The target was the F subunit of a bacterial vacuolar H+-transporting two-sector ATPase.

Target sequence: MDFYVIGDEHMVLGFGLVGIPGTIVSSGDQMLDEIKSVIEKNVKIIMVNERIADSVRDKIETMILKMDFPLVIEIPDRNGPLPDRKSLRELLKSSIGFSL

Starting nanobody, numbered sequentially along its chain: QVQLQESGGGSVQAGGSLKLSCAASGRTSSIGPTGWFRQAPGQDREFVATILSDGSTYYADSVKGRFTISRDNAKNTGYLQMNSLKPEDTAVYYCAASRRDVVFFPEAYDYWGQGTQVTVSS

Here is the predicted structure of the unmutated complex.
Amino acid sequence: MDFYVIGDEHMVLGFGLVGIPGTIVSSGDQMLDEIKSVIEKNVKIIMVNERIADSVRDKIETMILKMDFPLVIEIPDRNGPLPDRKSLRELLKSSIGFSL
Amino acid sequence: QVQLQESGGGSVQAGGSLKLSCAASGRTSSIGPTGWFRQAPGQDREFVATILSDGSTYYADSVKGRFTISRDNAKNTGYLQMNSLKPEDTAVYYCAASRRDVVFFPEAYDYWGQGTQVTVSS
Repeated sequence: MDFYVIGDEHMVLGFGLVGIPGTIVSSGDQMLDEIKSVIEKNVKIIMVNERIADSVRDKIETMILKMDFPLVIEIPDRNGPLPDRKSLRELLKSSIGFSL
Repeated sequence: QVQLQESGGGSVQAGGSLKLSCAASGRTSSIGPTGWFRQAPGQDREFVATILSDGSTYYADSVKGRFTISRDNAKNTGYLQMNSLKPEDTAVYYCAASRRDVVFFPEAYDYWGQGTQVTVSS
């Protein structure tokens, strides 16, 4: 599994439309706890809601500091649900320089 | 740990109805949302329905308007009312649950039942 989403309901449902599983959280503490759980799922990229991650960003960075995977990227609310997989590919390219 | 047990499966003619139950036992305080998946022979598990912690529901397009998910928190039991059944609904039906609200994908759910067979003949 390449991707996993941790965010609000709007974000999780939106990424679900393009085939990406996720968990709905409402706080930074829930997000931290869920990141720990999702690391065990062999994902390469965890996409987190930027607004929720804001209060725990330093803790997320510390948690993954010694790990090659997963990468954690923040998705702003303005990116919302993606209309198709082409849009997801472009988002990843612009956010982290991901190719293929 | 949490254990899930499905019941209510069986055989029915097309157009008929069945009501599935999913009883949870063990540390049920560690679960929130529940969902139903189904698997026909030779197929991957397919999402059917999920009810979230706040009572919001989501359905696969193939069952919308015919199936209704619900739960009784006092009994730690979830339900799937299946109306207007079709032969293509024939499958093993699985109850699933998770600690946090998740939708659509089997990989997101933490706990699974053993499955109950539903057979719809034409």

All structures and binding effects described here came from prediction rather than measurement.

The first candidate made the CDR3 swaps R100I and E107D. The predicted effect on affinity was strongly detrimental. Binder R100 had formed salt bridges with target D33 and E34, which isoleucine cannot do, while E107 had touched target M1 and made a backbone hydrogen bond to K41. Lost charge pairing was a plausible cause, but no reliable complex emerged to show it.

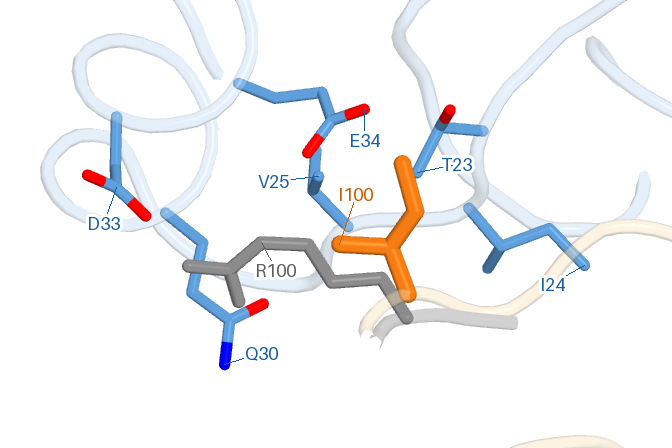
R100I overlaid on the parent pose near target T23, D33 and E34, with the old side chain gray, the new one orange and target residues blue. Dashes in these pictures mark polar contacts in a single prediction; some don't hold up in repeat predictions, and the text doesn't count them.

The D101E and F104I variant was predicted to be far less able to bind, and its placement was uncertain. In CDR3, D101 had lain against target I24, backbone hydrogen-bonded to backbone, and F104 had covered the target helix at L13 and G16. A longer acid might have disturbed the pairing, or branched isoleucine might have fitted the helix poorly.

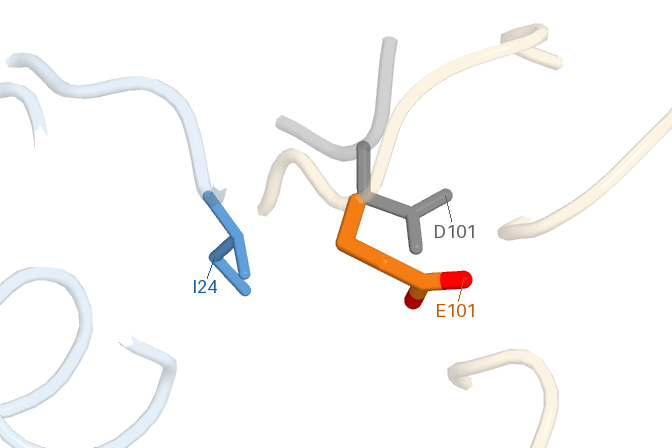
D101E beside target I24.

Our calculations indicated that V103M with A108L, both in CDR3, greatly favored complex formation. Methionine kept valine's contact with target L13. Alanine had only grazed target Y4 and G22, whereas leucine settled against Y4 and P21. The pose shifted: binder L52 reached target I24, while binder R99 lost its bonds to target E34 and S37, and R100 left target Q30. Fuller hydrophobic contact may have outweighed these losses. This candidate became the parent sequence.

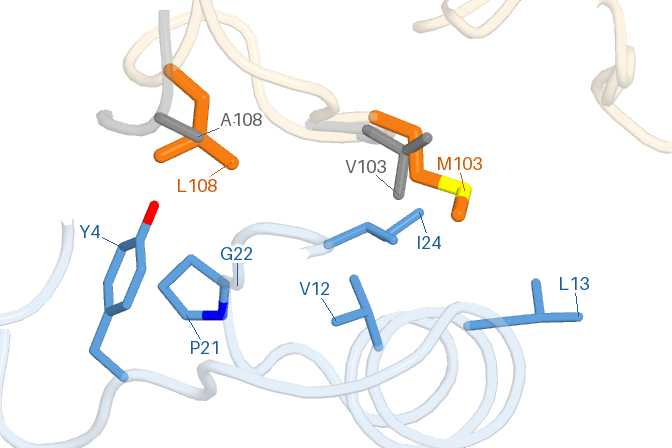
A108L and V103M among target Y4, V12, L13, P21 and I24.

With S56K and M103E, the binder was expected to bind much less readily, and no dependable pose was found. S56 in CDR2 had only brushed target E9, and M103 had rested on target L13. Burying a carboxylate against leucine probably cost more than a lysine near E9 could repay.

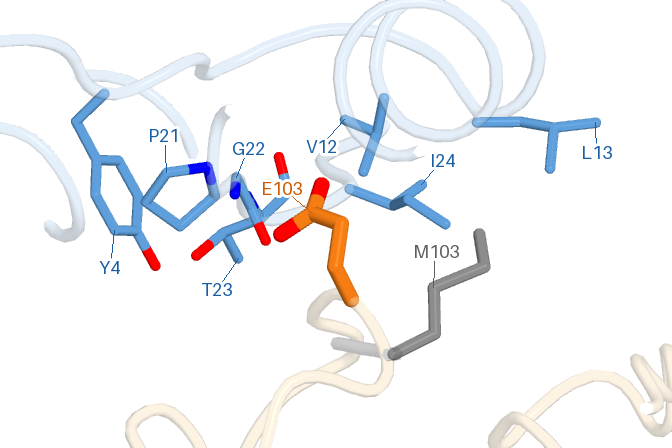
M103E overlaid on the parent pose near target V12, L13 and I24.

Next came G32Y in CDR1 and L52I in CDR2. This binder was predicted to bind about as strongly as the parent sequence, which stayed in place. Neither residue at 32 made lasting contact. Isoleucine only skimmed target E9 and I24, where leucine had sat closely, but binder F104 gained contact with target L17, perhaps compensating.

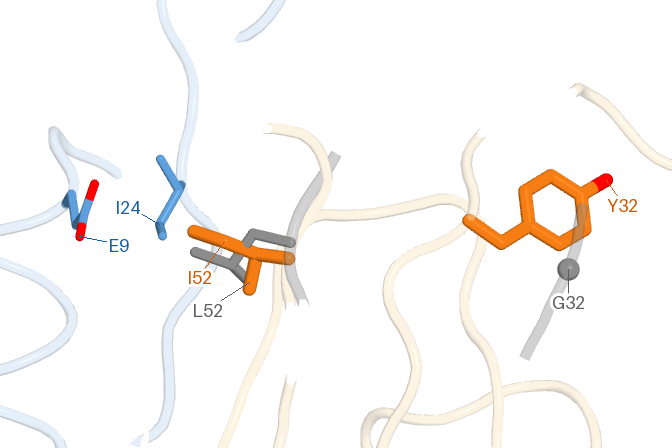
L52I and G32Y, shown with target E9 and I24.

In silico, F104M with F105H lowered affinity sharply and left the complex unresolved. F104 had covered target L13, G16 and L17, and its CDR3 neighbor F105 had spanned target G16, G19, I20 and P21. Glycines leave backbone exposed for a flat ring to lie on, so flexible methionine and polar histidine were probably poor substitutes.

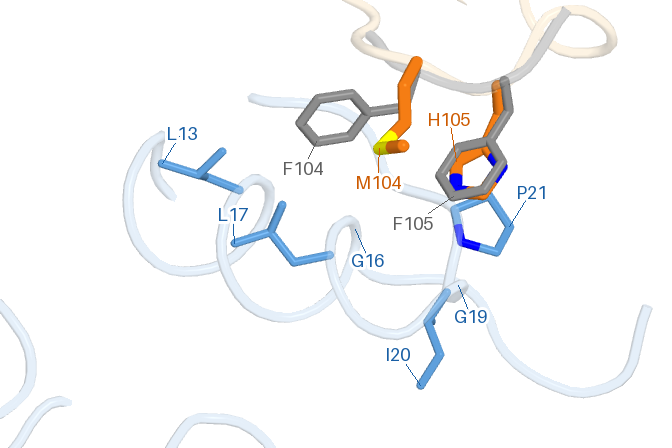
F105H and F104M overlaid on the parent pose at target L13, G16, L17 and G19 to P21.

For Y58I with F105S, the computed effect on affinity was severely detrimental, with no trustworthy binding mode. Y58 in CDR2 had hydrogen-bonded to target E9 and leaned on L13. Isoleucine lacks that hydroxyl, and serine is too small to cover the target loop beneath F105. Either loss could have been responsible.

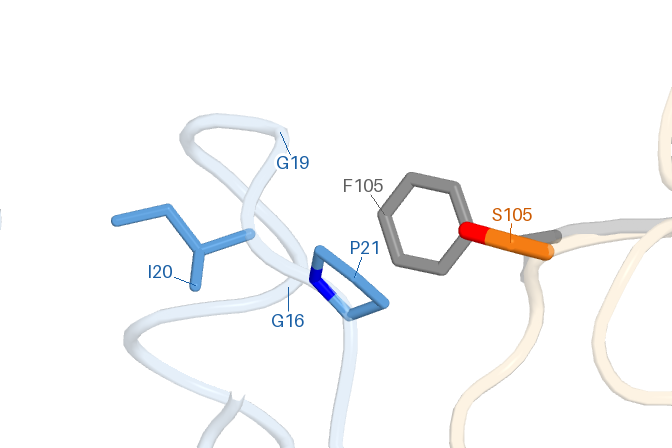
F105S overlaid on the parent pose at target G16, G19, I20 and P21.

The L52D and L108A variant was thought to be much less able to bind, and could not be placed with certainty. L52 had touched target E9 and I24, so aspartate would put one acid beside another. Alanine would give up the close fit to target Y4 and P21, but the starting binder had docked with alanine there, making repulsion the likelier problem.

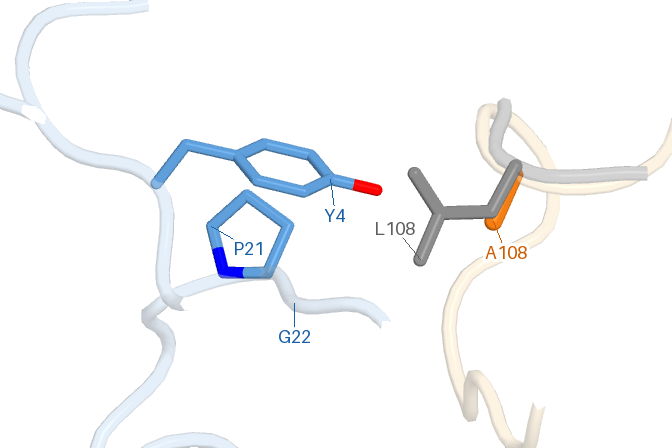
L108A overlaid on the parent pose at target Y4, P21 and G22.

Calculations indicated that S56H with M103I was roughly neutral toward complex formation. Histidine lay against target E9 and hydrogen-bonded to it, where serine had been marginal. Isoleucine kept the contact with target L13 and added I24, suggesting that 103 tolerated different hydrophobic shapes. The extra contacts brought no clear gain, and neither swap was kept.

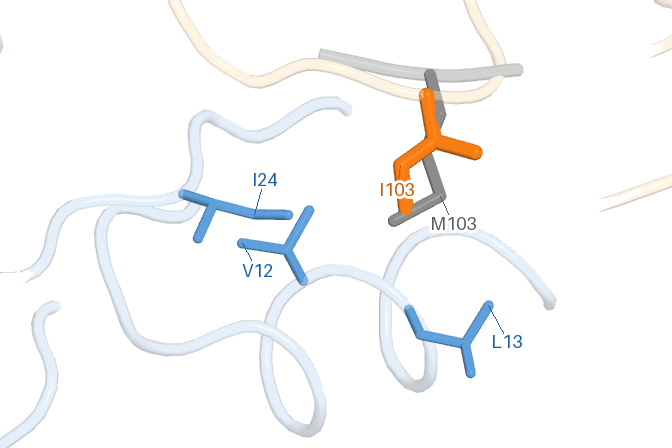
M103I among target V12, L13 and I24.

Carrying D54N and F105V, the binder was predicted to bind far less readily. In CDR2, asparagine replaced an acid close to target E9 with a hydrogen bond to it, seemingly a useful exchange. Valine, however, reached only target P21, abandoning G16, G19 and I20. That uncovered surface most likely explained the decline.

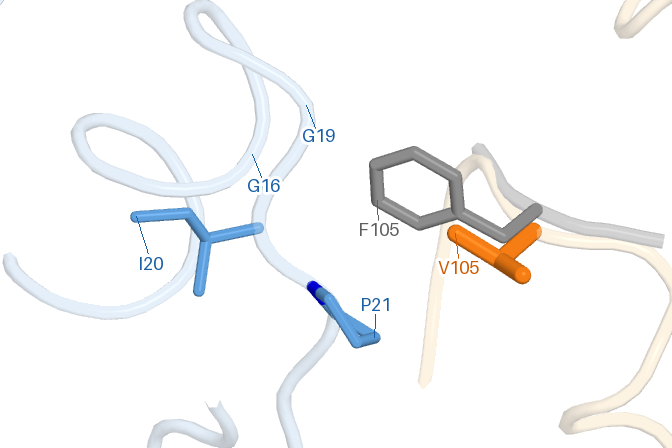
F105V at target G16, G19, I20 and P21.

The following candidate combined F105K and L108A. It was expected to bind much more weakly than the parent sequence, and yielded no credible pose. Both original residues had contacted target P21. The swaps put a charge on the largely nonpolar loop and shortened the side chain facing target Y4, presumably weakening that whole patch.

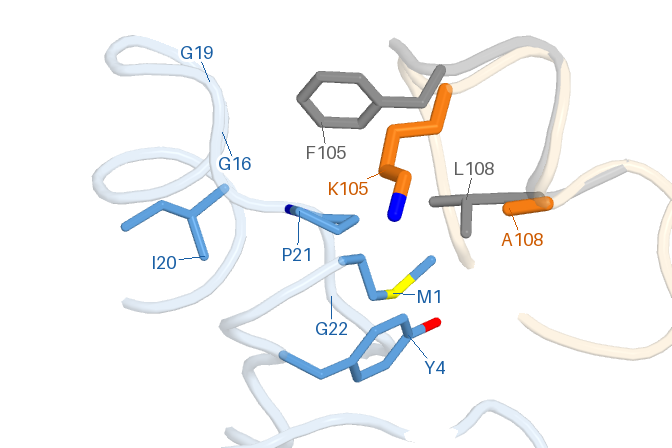
F105K and L108A overlaid on the parent pose near target Y4, G16, I20 and P21.

In silico, G32Y with R100K raised affinity. Y32 again made no steady contact. R100 had touched target T23 and formed a salt bridge with E34, but sat near the target's positive K41. Lysine kept both interactions, fitted against E34, added a hydrogen bond to S37 and lost the unfavorable approach to K41. This pointed to lysine as the likelier contributor, although it was never tested alone. Both swaps entered the parent sequence.

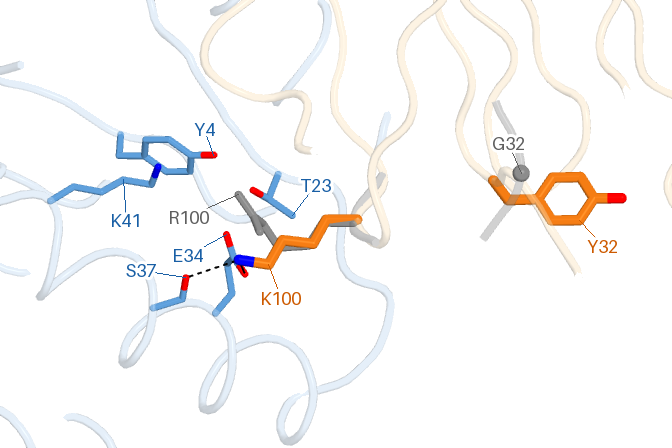
R100K and G32Y, shown with target T23, E34, S37 and K41.

For D101E with F104Y, the predicted effect on affinity was heavily detrimental, and the pose was indeterminate. Tyrosine kept the ring that had covered target L13, G16 and L17, but brought a hydroxyl to a nonpolar surface. Glutamate again altered the residue paired with target I24, so the cause remained ambiguous.

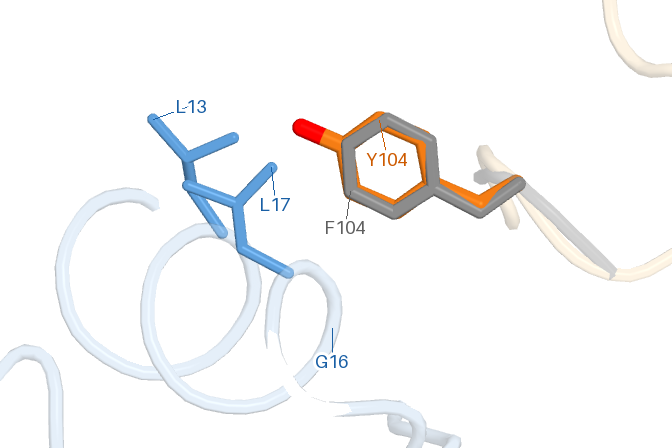
F104Y overlaid on the parent pose at target L13, G16 and L17.

The D54A and L108S variant was predicted to be about as able to bind as its parent and was not retained. Alanine removed the acid near target E9 and made no lasting contact. Serine lost target Y4 and only grazed P21, while binder M103 gained target V12. Relieved repulsion may have offset lost packing, and leucine at 108 appeared dispensable here.

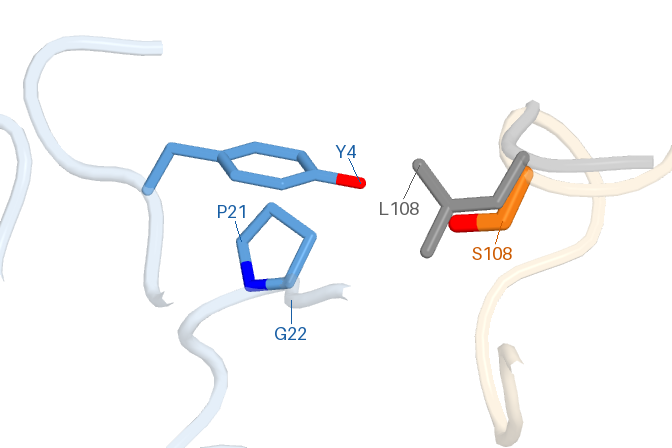
L108S beside target Y4, P21 and G22.

Our calculations indicated that S56Y with F105Y strongly disfavored complex formation, giving no convincing arrangement. In this parent sequence, S56 hydrogen-bonded to target E9, and bulky tyrosine might have disrupted that bond. At 105, even an added hydroxyl might have crowded the target loop or been buried without a partner.

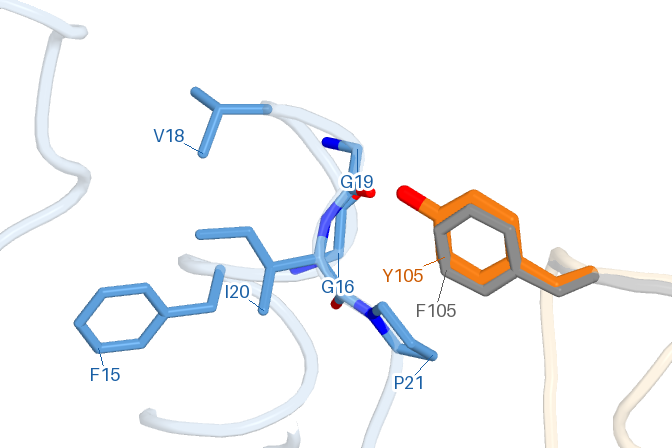
F105Y overlaid on the parent pose at target G16, G19, I20 and P21.

With D101E and F105L, the binder was expected to bind much less readily, and its position could not be established. Leucine preserved hydrophobicity but lacked the flat face that had spread from target G16 to P21. Shape may therefore have mattered, although the longer acid beside target I24 offered another explanation.

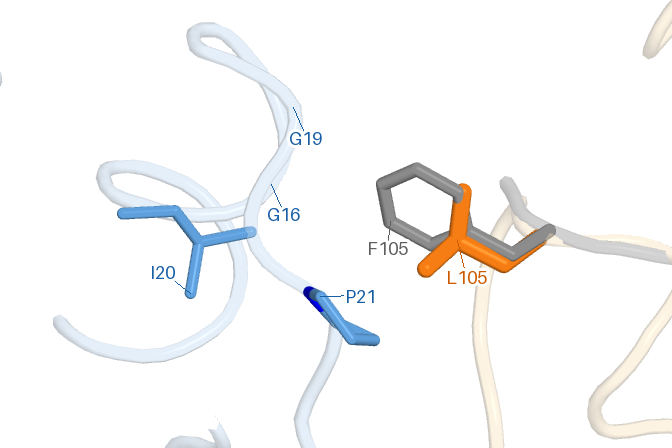
F105L overlaid on the parent pose at target G16, G19, I20 and P21.

Another candidate paired L52I with D54S. It was predicted to bind more strongly than the parent sequence. Serine exchanged the like-charge approach to target E9 for a hydrogen bond. Isoleucine kept E9 but lost target I24, while binder Y58 no longer pressed against E9 and binder K100 left target T23. Since L52I had earlier appeared in a neutral pair, serine seemed the likelier source of the gain. Both swaps were kept.

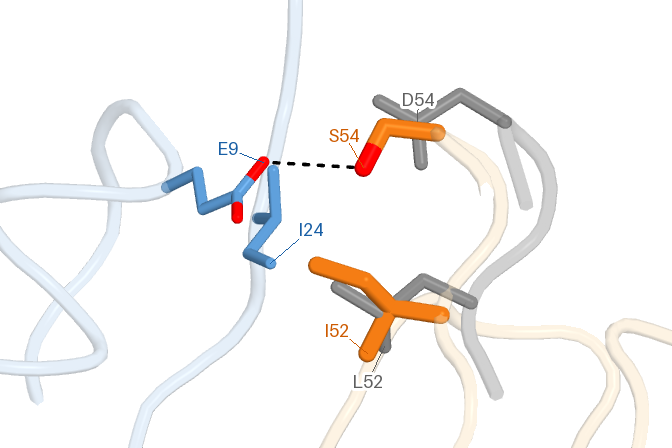
L52I and D54S, shown with target E9 and I24.

This last candidate was the best overall. It carried G32Y, L52I, D54S, R100K, V103M and A108L, had a confidently modelled interface, and was predicted to bind far better than the starting nanobody.

Final sequence: QVQLQESGGGSVQAGGSLKLSCAASGRTSSIYPTGWFRQAPGQDREFVATIISSGSTYYADSVKGRFTISRDNAKNTGYLQMNSLKPEDTAVYYCAASRKDVMFFPELYDYWGQGTQVTVSS

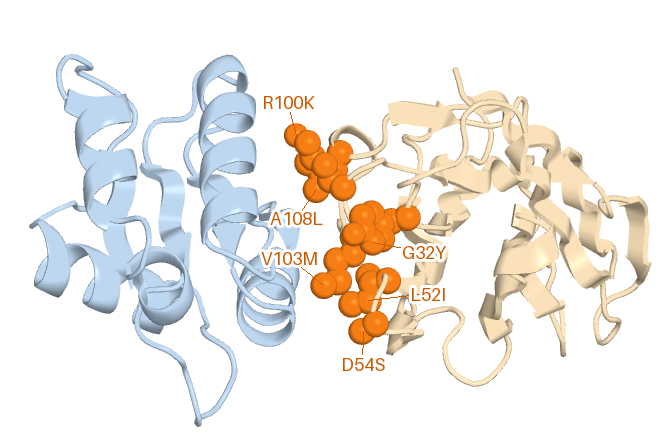
The final complex, with the target pale blue, the binder pale orange and side chains that differ from the start as orange spheres.

The predictions favored a hydrophobic CDR3 core with polar partners around it. Phenylalanine at binder 104 covered target L13, G16 and L17, and phenylalanine at 105 covered G16 and the G19 to P21 loop. Methionine or isoleucine at 103 suited target L13, and D101 paired with the backbone of target I24. Leucine at 108 fitted target Y4 and P21 but seemed less essential. Around target E9, the models favored neutral hydrogen-bond donors, namely binder S54, S56 and Y58, with a nonpolar residue at 52. Target E34 and S37 were well served by lysine at 100.

The predictions argued against acids near target E9, charges on the hydrophobic patch and loss of the positive charge at 100. Every candidate that replaced D101, F104 or F105 fared far worse, so these were best left alone, with the caution that each swap had been tested alongside another.